# A nanobody on the helices of a DUF6455 protein

The surface covered by this nanobody was mostly helical, with basic residues near the target's N-terminus, acidic residues on a later helix, and nonpolar side chains among them. The target was a DUF6455 family protein from *Planktotalea arctica*, possibly a single domain of it. All structures and binding effects described here were computed, and none was measured.

Target sequence: MTDRTSLKKHAALLDTMSSTRGIDLQSRALAGDVSIDEITDAVFACTNCAFPGACGKWLAAHKGGTSHSPSYCENTDLLARLSV

Starting nanobody: QVQLQESGGGLVMTGGSLRLSCAVSGRTDVIGVIAWFRQAPGKEREFVSGMNWEDGSTYSADSVKDRFTISRDKTKNTVYLQMNSLKPEDTAVYYCAALALFLNSNVYNPKDYFYWGQGTQVTVSS

Folding the sequences together gives this model.
């Protein structure tokens, strides 16, 4: 069972991962490039990630930006689609 | 993933009352705010009243704050809009809408709402 605190935490991680790759998910949703249902699925996928601690450390190491996600990221395919 | 279904619309005389219902189903854990909007013919949708899904705090447009009350039945995942002292200018299609919990959104802006019901007609006759 995923609670609202976990949803908020992982939504923040997803948003940070996206913006580290130059993607503003909220802006892309408003433009119609990604659906709210896809973002919701991405947040739930992130809550099931086995490596949230590694994700946090990776994001801290890449604050300057990057063109890729960690190999373990459940949302790699979504972010790759939105990067083009 | 979130479904909203309105009911309770109808014809009522000036000064009368109606209670609208919005049944909420699906992934309700992702809801931040449930709100009512209305759209009269030839006009844009306008905010009426809303409720924070987590803590129950409410928002109301100034034009209705003393006549309309938003409430929630936590056991039924249903939100109500009690409309009292109805006026002909309240005639509109009323929509239930939901904001996602995890987006930075303006509660009053209909463009920030991604989940919408189909609407229920409220007609207030003279």
């Amino acid at each position: 069972m995923t609670d609202r605190t976990s949803l908020k935490k992982h939504a923040a991680l997803l948003d940070t991962m996206s913006s580290t790759r130059g993607i503003d998910l909220q802006s892309r949703a408003l433009a119609g490039d990604v659906s709210i249902d896809e973002i919701t699925d991405a947040v739930f996928a992130c809550t099931n990630c086995a490596f949230p601690g590694a994700c946090g450390k990776w994001l801290a190491a890449h604050k300057g930006g990057t063109s890729h996600s960690p190999s373990y990221c459940e949302n790699t395919d979504l972010l790759a689609r939105l990067s083009v | 993933q979130v479904q909203l279904q309105e009911s309770g619309g109808g014809l009522v005389m000036t000064g009368g009352s109606l209670r609208l219902s919005c049944a909420v189903s699906g992934r309700t854990d992702v809801i931040g705010v449930i709100a009512w909007f209305r759209q009269a013919p030839g006009k844009e949708r306008e905010f009426v009243s809303g409720m924070n899904w987590e803590d129950g705090s409410t928002y109301s447009a100034d034009s209705v704050k003393d006549r309309f009350t938003i409430s929630r039945d936590k056991t039924k995942n249903t939100v109500y809009l009690q409309m009292n002292s109805l006026k002909p200018e309240d005639t509109a299609v009323y929509y239930c809408a939901a904001l996602a919990l995890f987006l930075n959104s303006n509660v009053y802006n209909p463009k920030d709402y991604f989940y919408w019901g189909q609407g229920t007609q409220v007609t207030v006759s003279s």

Numbering runs sequentially along each chain rather than by an antibody scheme. Every swap was made in the nanobody, and each variant was compared with the current lead, initially the starting design.

## CDR3 and the helical face

The first variant, F114R in CDR3, lowered computed binding. Phe114 had rested against the target's Ala29, Leu30 and Ile36, whereas the arginine variant could not be placed with confidence. A charged group probably suited this nonpolar patch poorly.

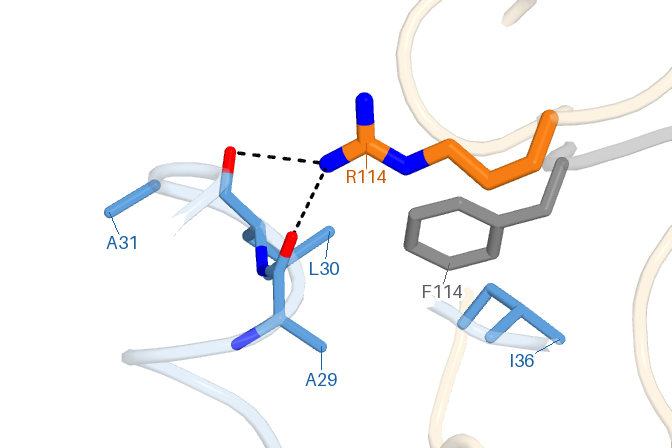
F114R near target Ala29, Leu30 and Ile36, with the old side chain gray, the new one orange and target residues blue. In every panel, a dashed line is a polar contact in that particular model; some don't hold up in repeat predictions, and the text doesn't count them.

With I31V in CDR1 and L101M in CDR3, computed binding held about level. Val31 kept the hydrogen bond to target Arg4, a backbone interaction that needs no particular side chain. Met101 added target Leu7 to leucine's contacts with Arg4 and Lys8, but the binder's Glu54 lost its salt bridge to Arg4. Neither swap was kept.

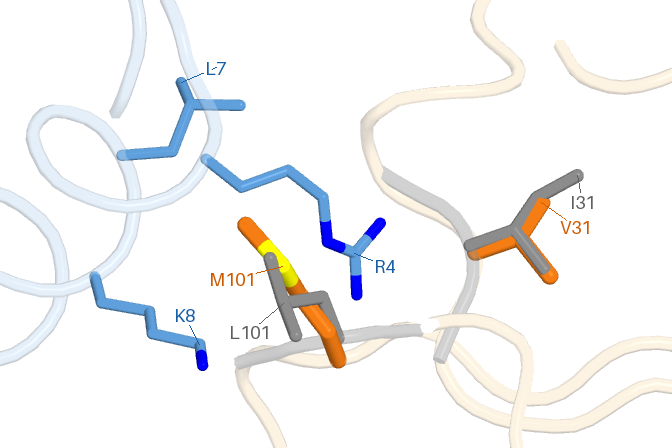
L101M and I31V beside target Arg4, Leu7 and Lys8.

L103W, in CDR3, raised computed binding and became the current lead. Leucine had touched target Gln26 and Ile36; tryptophan also reached Leu25 and Ile39. The broader nonpolar contact apparently outweighed the loss of a backbone hydrogen bond from the binder's Asn104 to Gln26.

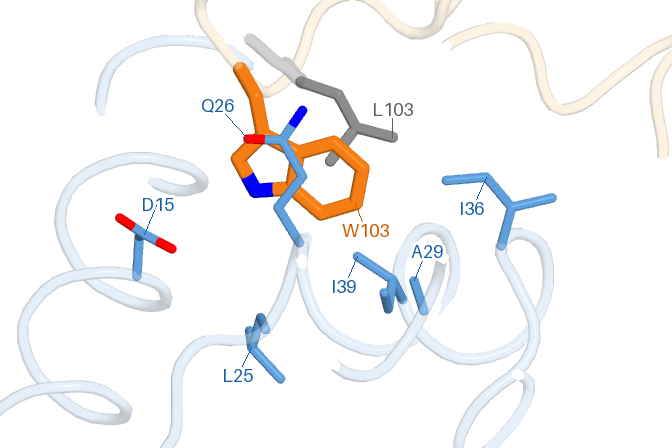
L103W among target Leu25, Gln26, Ile36 and Ile39.

## The N-terminal patch and its neighbors

Computed binding rose with D29L in CDR1 and E54D in CDR2, and both were carried forward. Leu29 kept the backbone bond to target Arg4 and lay against that residue instead of Leu7. The shorter Asp54 retained the salt bridges to Arg4 and Lys8. Removing a charge from partly nonpolar surroundings may have helped, but neither swap was tested alone.

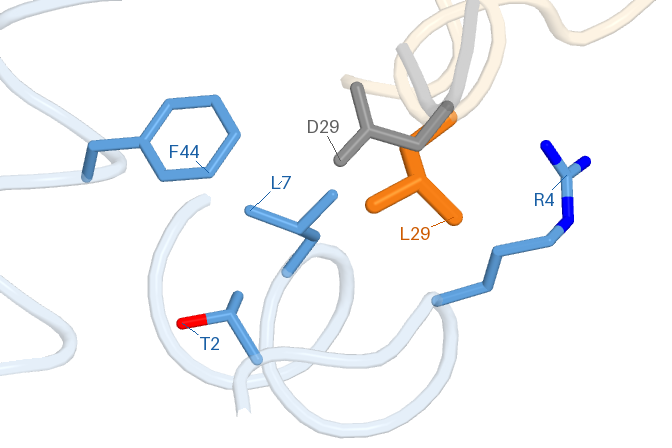
D29L near target Thr2, Arg4 and Leu7.

Combining I31L, L101F and F114R sent computed binding sharply down. Leu31 preserved the backbone bond to target Arg4, and Phe101 extended its position's reach to Ala11. Arg114 formed a salt bridge with target Asp37 but gave up Ala29 and Leu30. Having already lost on its own, F114R was the likeliest cause.

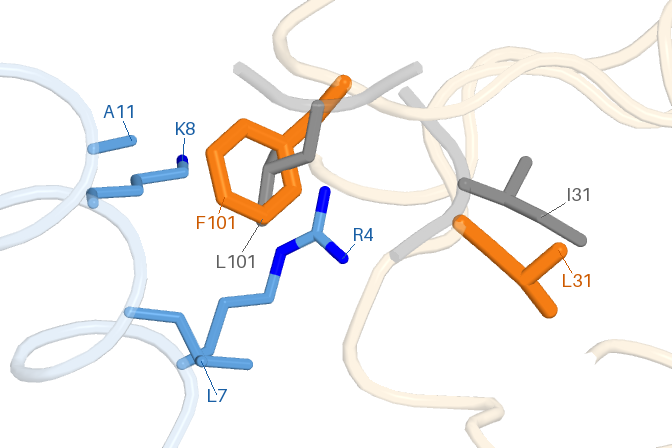
L101F and I31L beside target Arg4, Leu7, Lys8 and Ala11.

N52S in CDR2, paired with F114R, produced a large fall in computed binding. Asn52 had made no lasting contact with the target, while Phe114 had covered its Ala29, Leu30 and Ile36. No reliable model of the complex emerged, leaving the serine's role unknown.

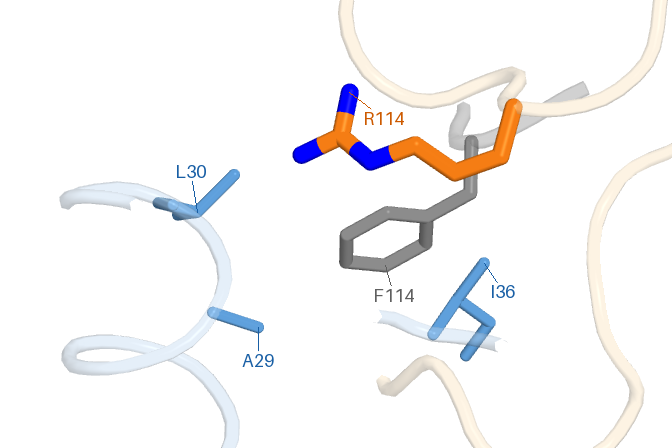
F114R near target Ala29, Leu30 and Ile36.

Under L29F and F114V, computed binding dropped steeply. Phe29 kept the backbone bond to target Arg4 but leaned toward Leu7, Thr40 and Phe44, and the binder's Gln1 lost its hydrogen bond to Asp41. The smaller Val114 no longer reached target Ala29. Either displacement in CDR1 or thinner coverage by CDR3 could have been responsible.

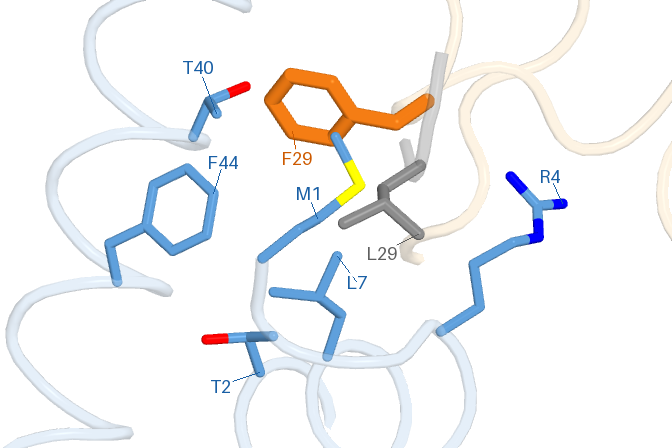
L29F among target Arg4, Leu7, Thr40 and Phe44.

A variant with G56D in CDR2 and L99K and L101F in CDR3 increased computed binding and took over as the current lead. Positions 56 and 99 had no persistent target contact before or after. Phe101 added Ala11 to the target's Arg4, Leu7 and Lys8, while the binder's Leu29 gained Thr2 and Asp3. A ring lying along this helix was a plausible benefit, though the new charges could have acted indirectly.

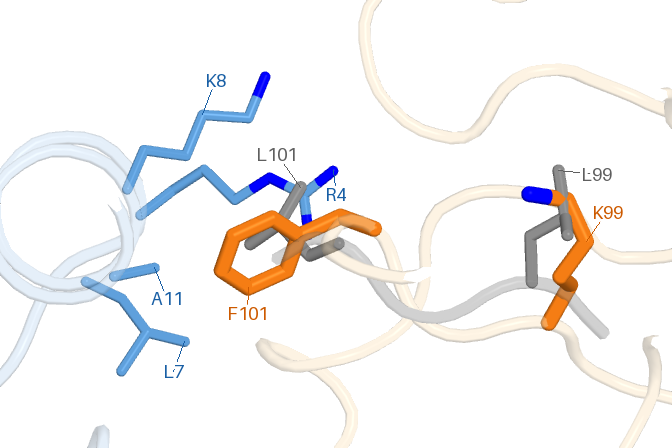
L101F and L99K, with target Arg4, Leu7, Lys8 and Ala11.

## Around the acidic helix

R27K and V30D in CDR1, with Y115M in CDR3, drove computed binding far down. The nanobody shifted on the target. Lys27 maintained the salt bridge to target Asp41 but lost arginine's contact with Phe44. Asp30 hydrogen-bonded to Thr40, which valine had touched, yet sat close to the like charge of Asp37, and Met115 lost tyrosine's hydrogen bond to Asp37. Repulsion probably contributed.

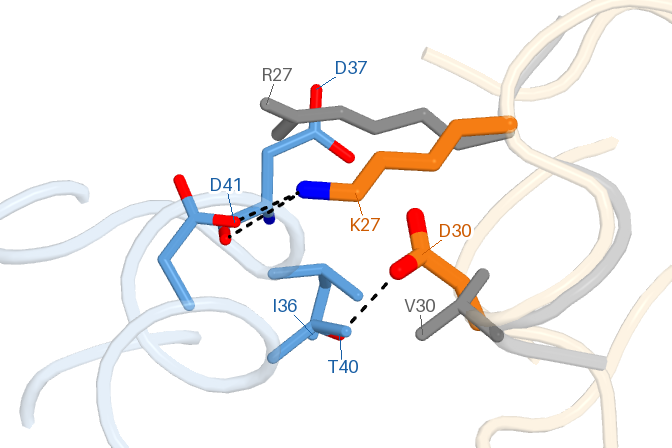
R27K and V30D near target Asp37, Thr40 and Asp41, with the old binder overlaid on the new pose.

Computed binding fell heavily with I31L and F114R. Leu31 still bonded to target Arg4 through its backbone. Arg114 touched Ile36, as phenylalanine had, and added a salt bridge to Asp37. The contacts did not explain the loss, although an exposed ion pair often gains little because both partners must shed water.

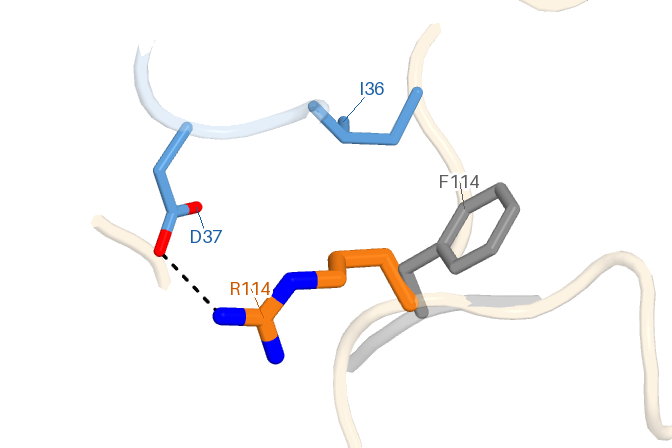
F114R beside target Ile36 and Asp37.

The swaps L29W and G32Q in CDR1 and N104D in CDR3 greatly reduced computed binding. Leu29 had nestled against target Thr2, Asp3 and Arg4, Gly32 had grazed Arg4, and Asn104 had regained its backbone bond to Gln26. The variant's placement was too uncertain to read new contacts, so crowding in CDR1 remained only a possibility.

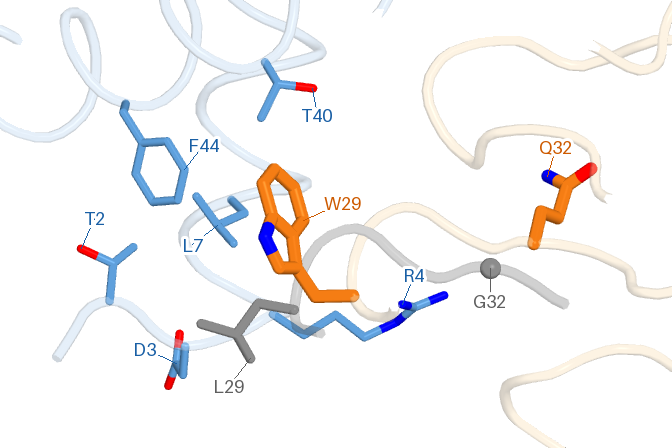
L29W and G32Q near target Thr2, Asp3, Arg4 and Leu7.

A100L and Y115H, both in CDR3, pushed computed binding up, giving a new current lead. Ala100 had no stable contact by this stage, and leucine just brushed target Ile36 and Thr40. His115 exchanged tyrosine's hydrogen bond to Asp37 for a light touch on Ile36 and Asp37. Leucine may have filled spare room, but such faint contacts did not clearly account for the gain.

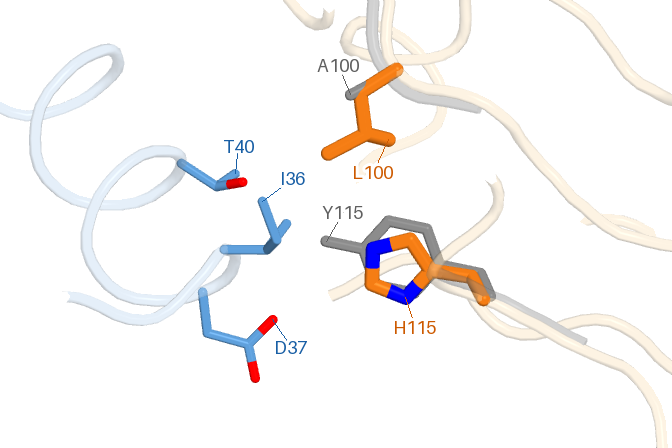
Y115H and A100L beside target Ile36, Asp37 and Thr40.

On this background, I31L with F114R brought computed binding down. Position 31 kept its backbone bond to target Arg4, and position 114 its contact with Ile36, now without a salt bridge. Arginine was presumably a poorer neighbor for isoleucine than an aromatic ring.

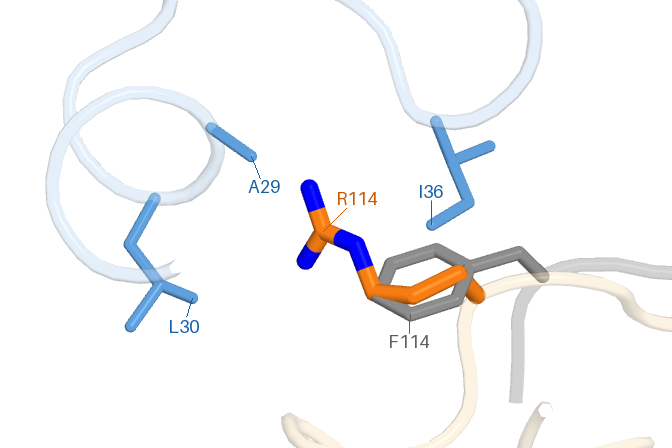
F114R near target Ala29, Leu30 and Ile36.

## The central contacts and the rim

D54E, F101L and W103F together lowered computed binding by a wide margin. Glu54 bridged to target Lys8 but no longer to Arg4, and Leu101 kept Lys8 while losing Leu7 and Ala11. Phe103 retained Gln26 and Ile36 and gained Ile39, but gave up tryptophan's Ala29 and Leu30. Shrinking both rings probably left the helices less well covered.

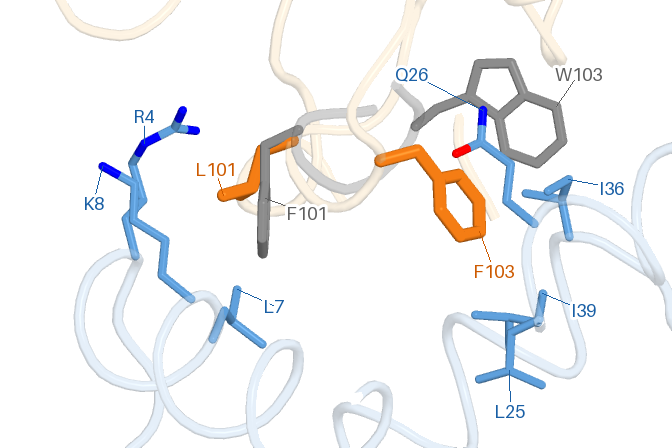
W103F and F101L, with target Leu7, Lys8, Gln26, Ile36 and Ile39.

A large decline in computed binding followed V30I, N104D and F114L. Ile30 met target Thr40 instead of Phe44, Asp104 lost the backbone bond to Gln26, and Leu114 stayed against Ile36. The binder's Trp103 also let go of Leu30, suggesting a disturbed CDR3, though no single swap could be blamed.

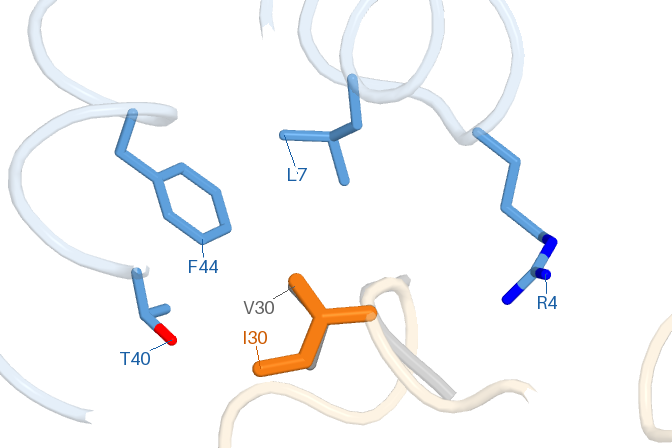
V30I near target Thr40 and Phe44.

K111E, in CDR3, left computed binding essentially unchanged and was not retained. Neither side chain held a contact with the target, which probably explains why reversing the charge mattered so little.

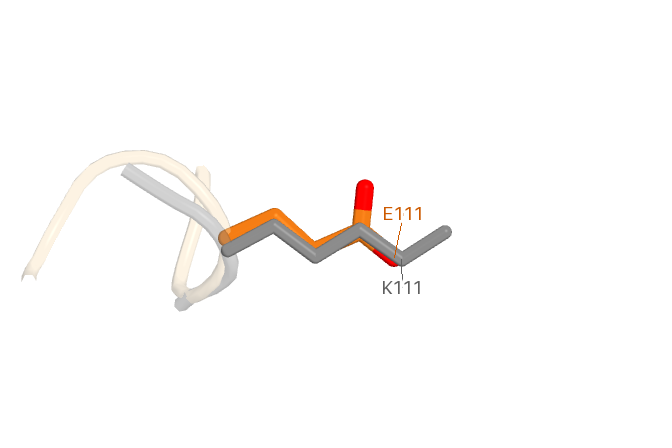
K111E, with no target residue close enough to be drawn.

With G32D and F114R, computed binding went down markedly. Asp32 lost glycine's glancing contact with target Arg4 and formed no salt bridge, while Arg114 remained on Ile36. The binder's Phe101 lost Ala11. Replacing a flexible glycine may have added to arginine's cost.

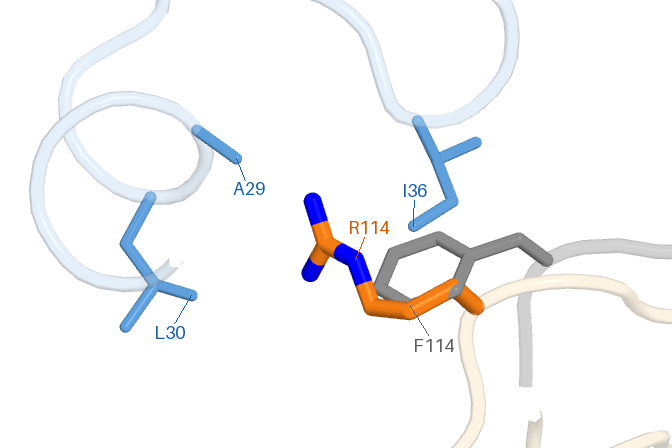
F114R beside target Ala29, Leu30 and Ile36.

Pairing N106D in CDR3 with F114R decreased computed binding. Position 106 had no sustained target contact with either residue, and Arg114 still touched Ile36, but the binder's Leu29 stopped resting against Asp3 and Arg4. The result fitted the earlier losses with arginine and revealed little about Asp106.

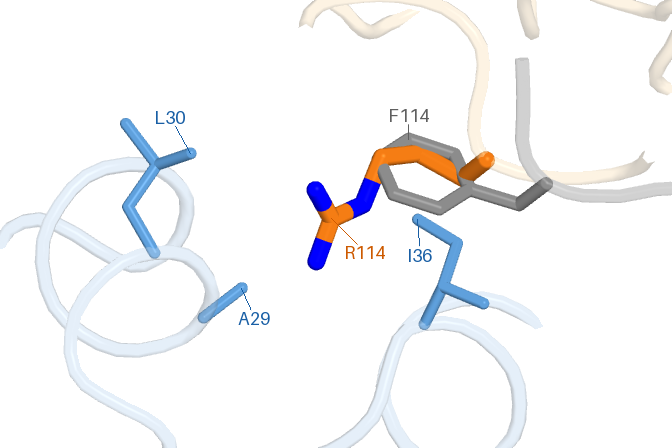
F114R with target Ala29, Leu30 and Ile36.

F101Y and F102L, in CDR3, cut computed binding severely. Tyr101 kept the contacts with target Leu7, Lys8 and Ala11 and added a hydrogen bond to the backbone of Leu7. Leu102 touched only Ala11, abandoning phenylalanine's Ile39, Thr40 and Val43. That lost packing was the more evident explanation, though a cost from the hydroxyl could not be excluded.

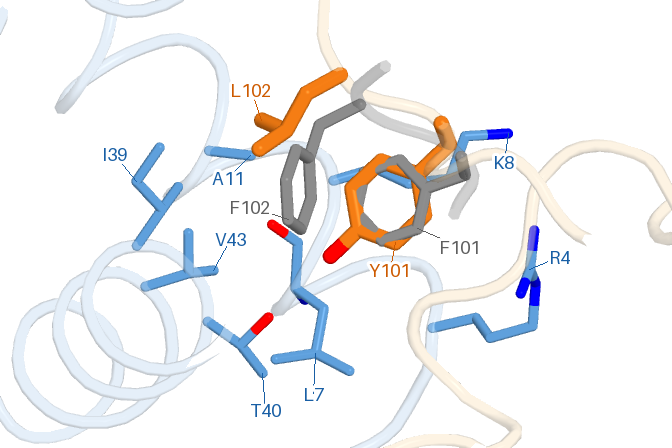
F101Y and F102L among target Leu7, Ala11, Ile39, Thr40 and Val43.

## The interface as a whole

The best design carried D29L, E54D, G56D, L99K, A100L, L101F, L103W and Y115H. Its computed binding was far above that of the start, and its interface was modelled with moderate confidence.

Final nanobody: QVQLQESGGGLVMTGGSLRLSCAVSGRTLVIGVIAWFRQAPGKEREFVSGMNWDDDSTYSADSVKDRFTISRDKTKNTVYLQMNSLKPEDTAVYYCAAKLFFWNSNVYNPKDYFHWGQGTQVTVSS

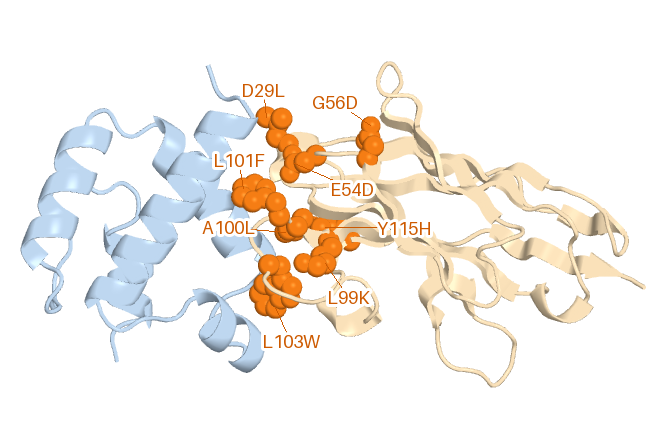
The final complex, with the target pale blue, the binder pale orange and side chains changed from the start as orange spheres.

The predictions favored an aromatic CDR3: Phe101 along the target's Leu7, Lys8 and Ala11; Phe102 against Ile39, Thr40 and Val43; Trp103 across Gln26, Ala29, Leu30 and Ile36; and Phe114 beside Ile36. Of these, only Trp103 and Phe114 were supported by single swaps.

Around that core, the favored design placed modest nonpolar side chains at 29 and 30 against the target's N-terminus and Phe44. It matched Asp54 to target Arg4 and Lys8, and Arg27 and the framework's Gln1 to Asp41. Backbone bonds tied positions 29 and 31 to Arg4, and Asn104 to Gln26.

The predictions argued most consistently against arginine at 114, even when it formed a salt bridge. On weaker evidence from combined swaps, they also disfavored smaller side chains at 102, 103 and 114, aromatic bulk at 29, replacement of Gly32, and aspartate at 30 or 104.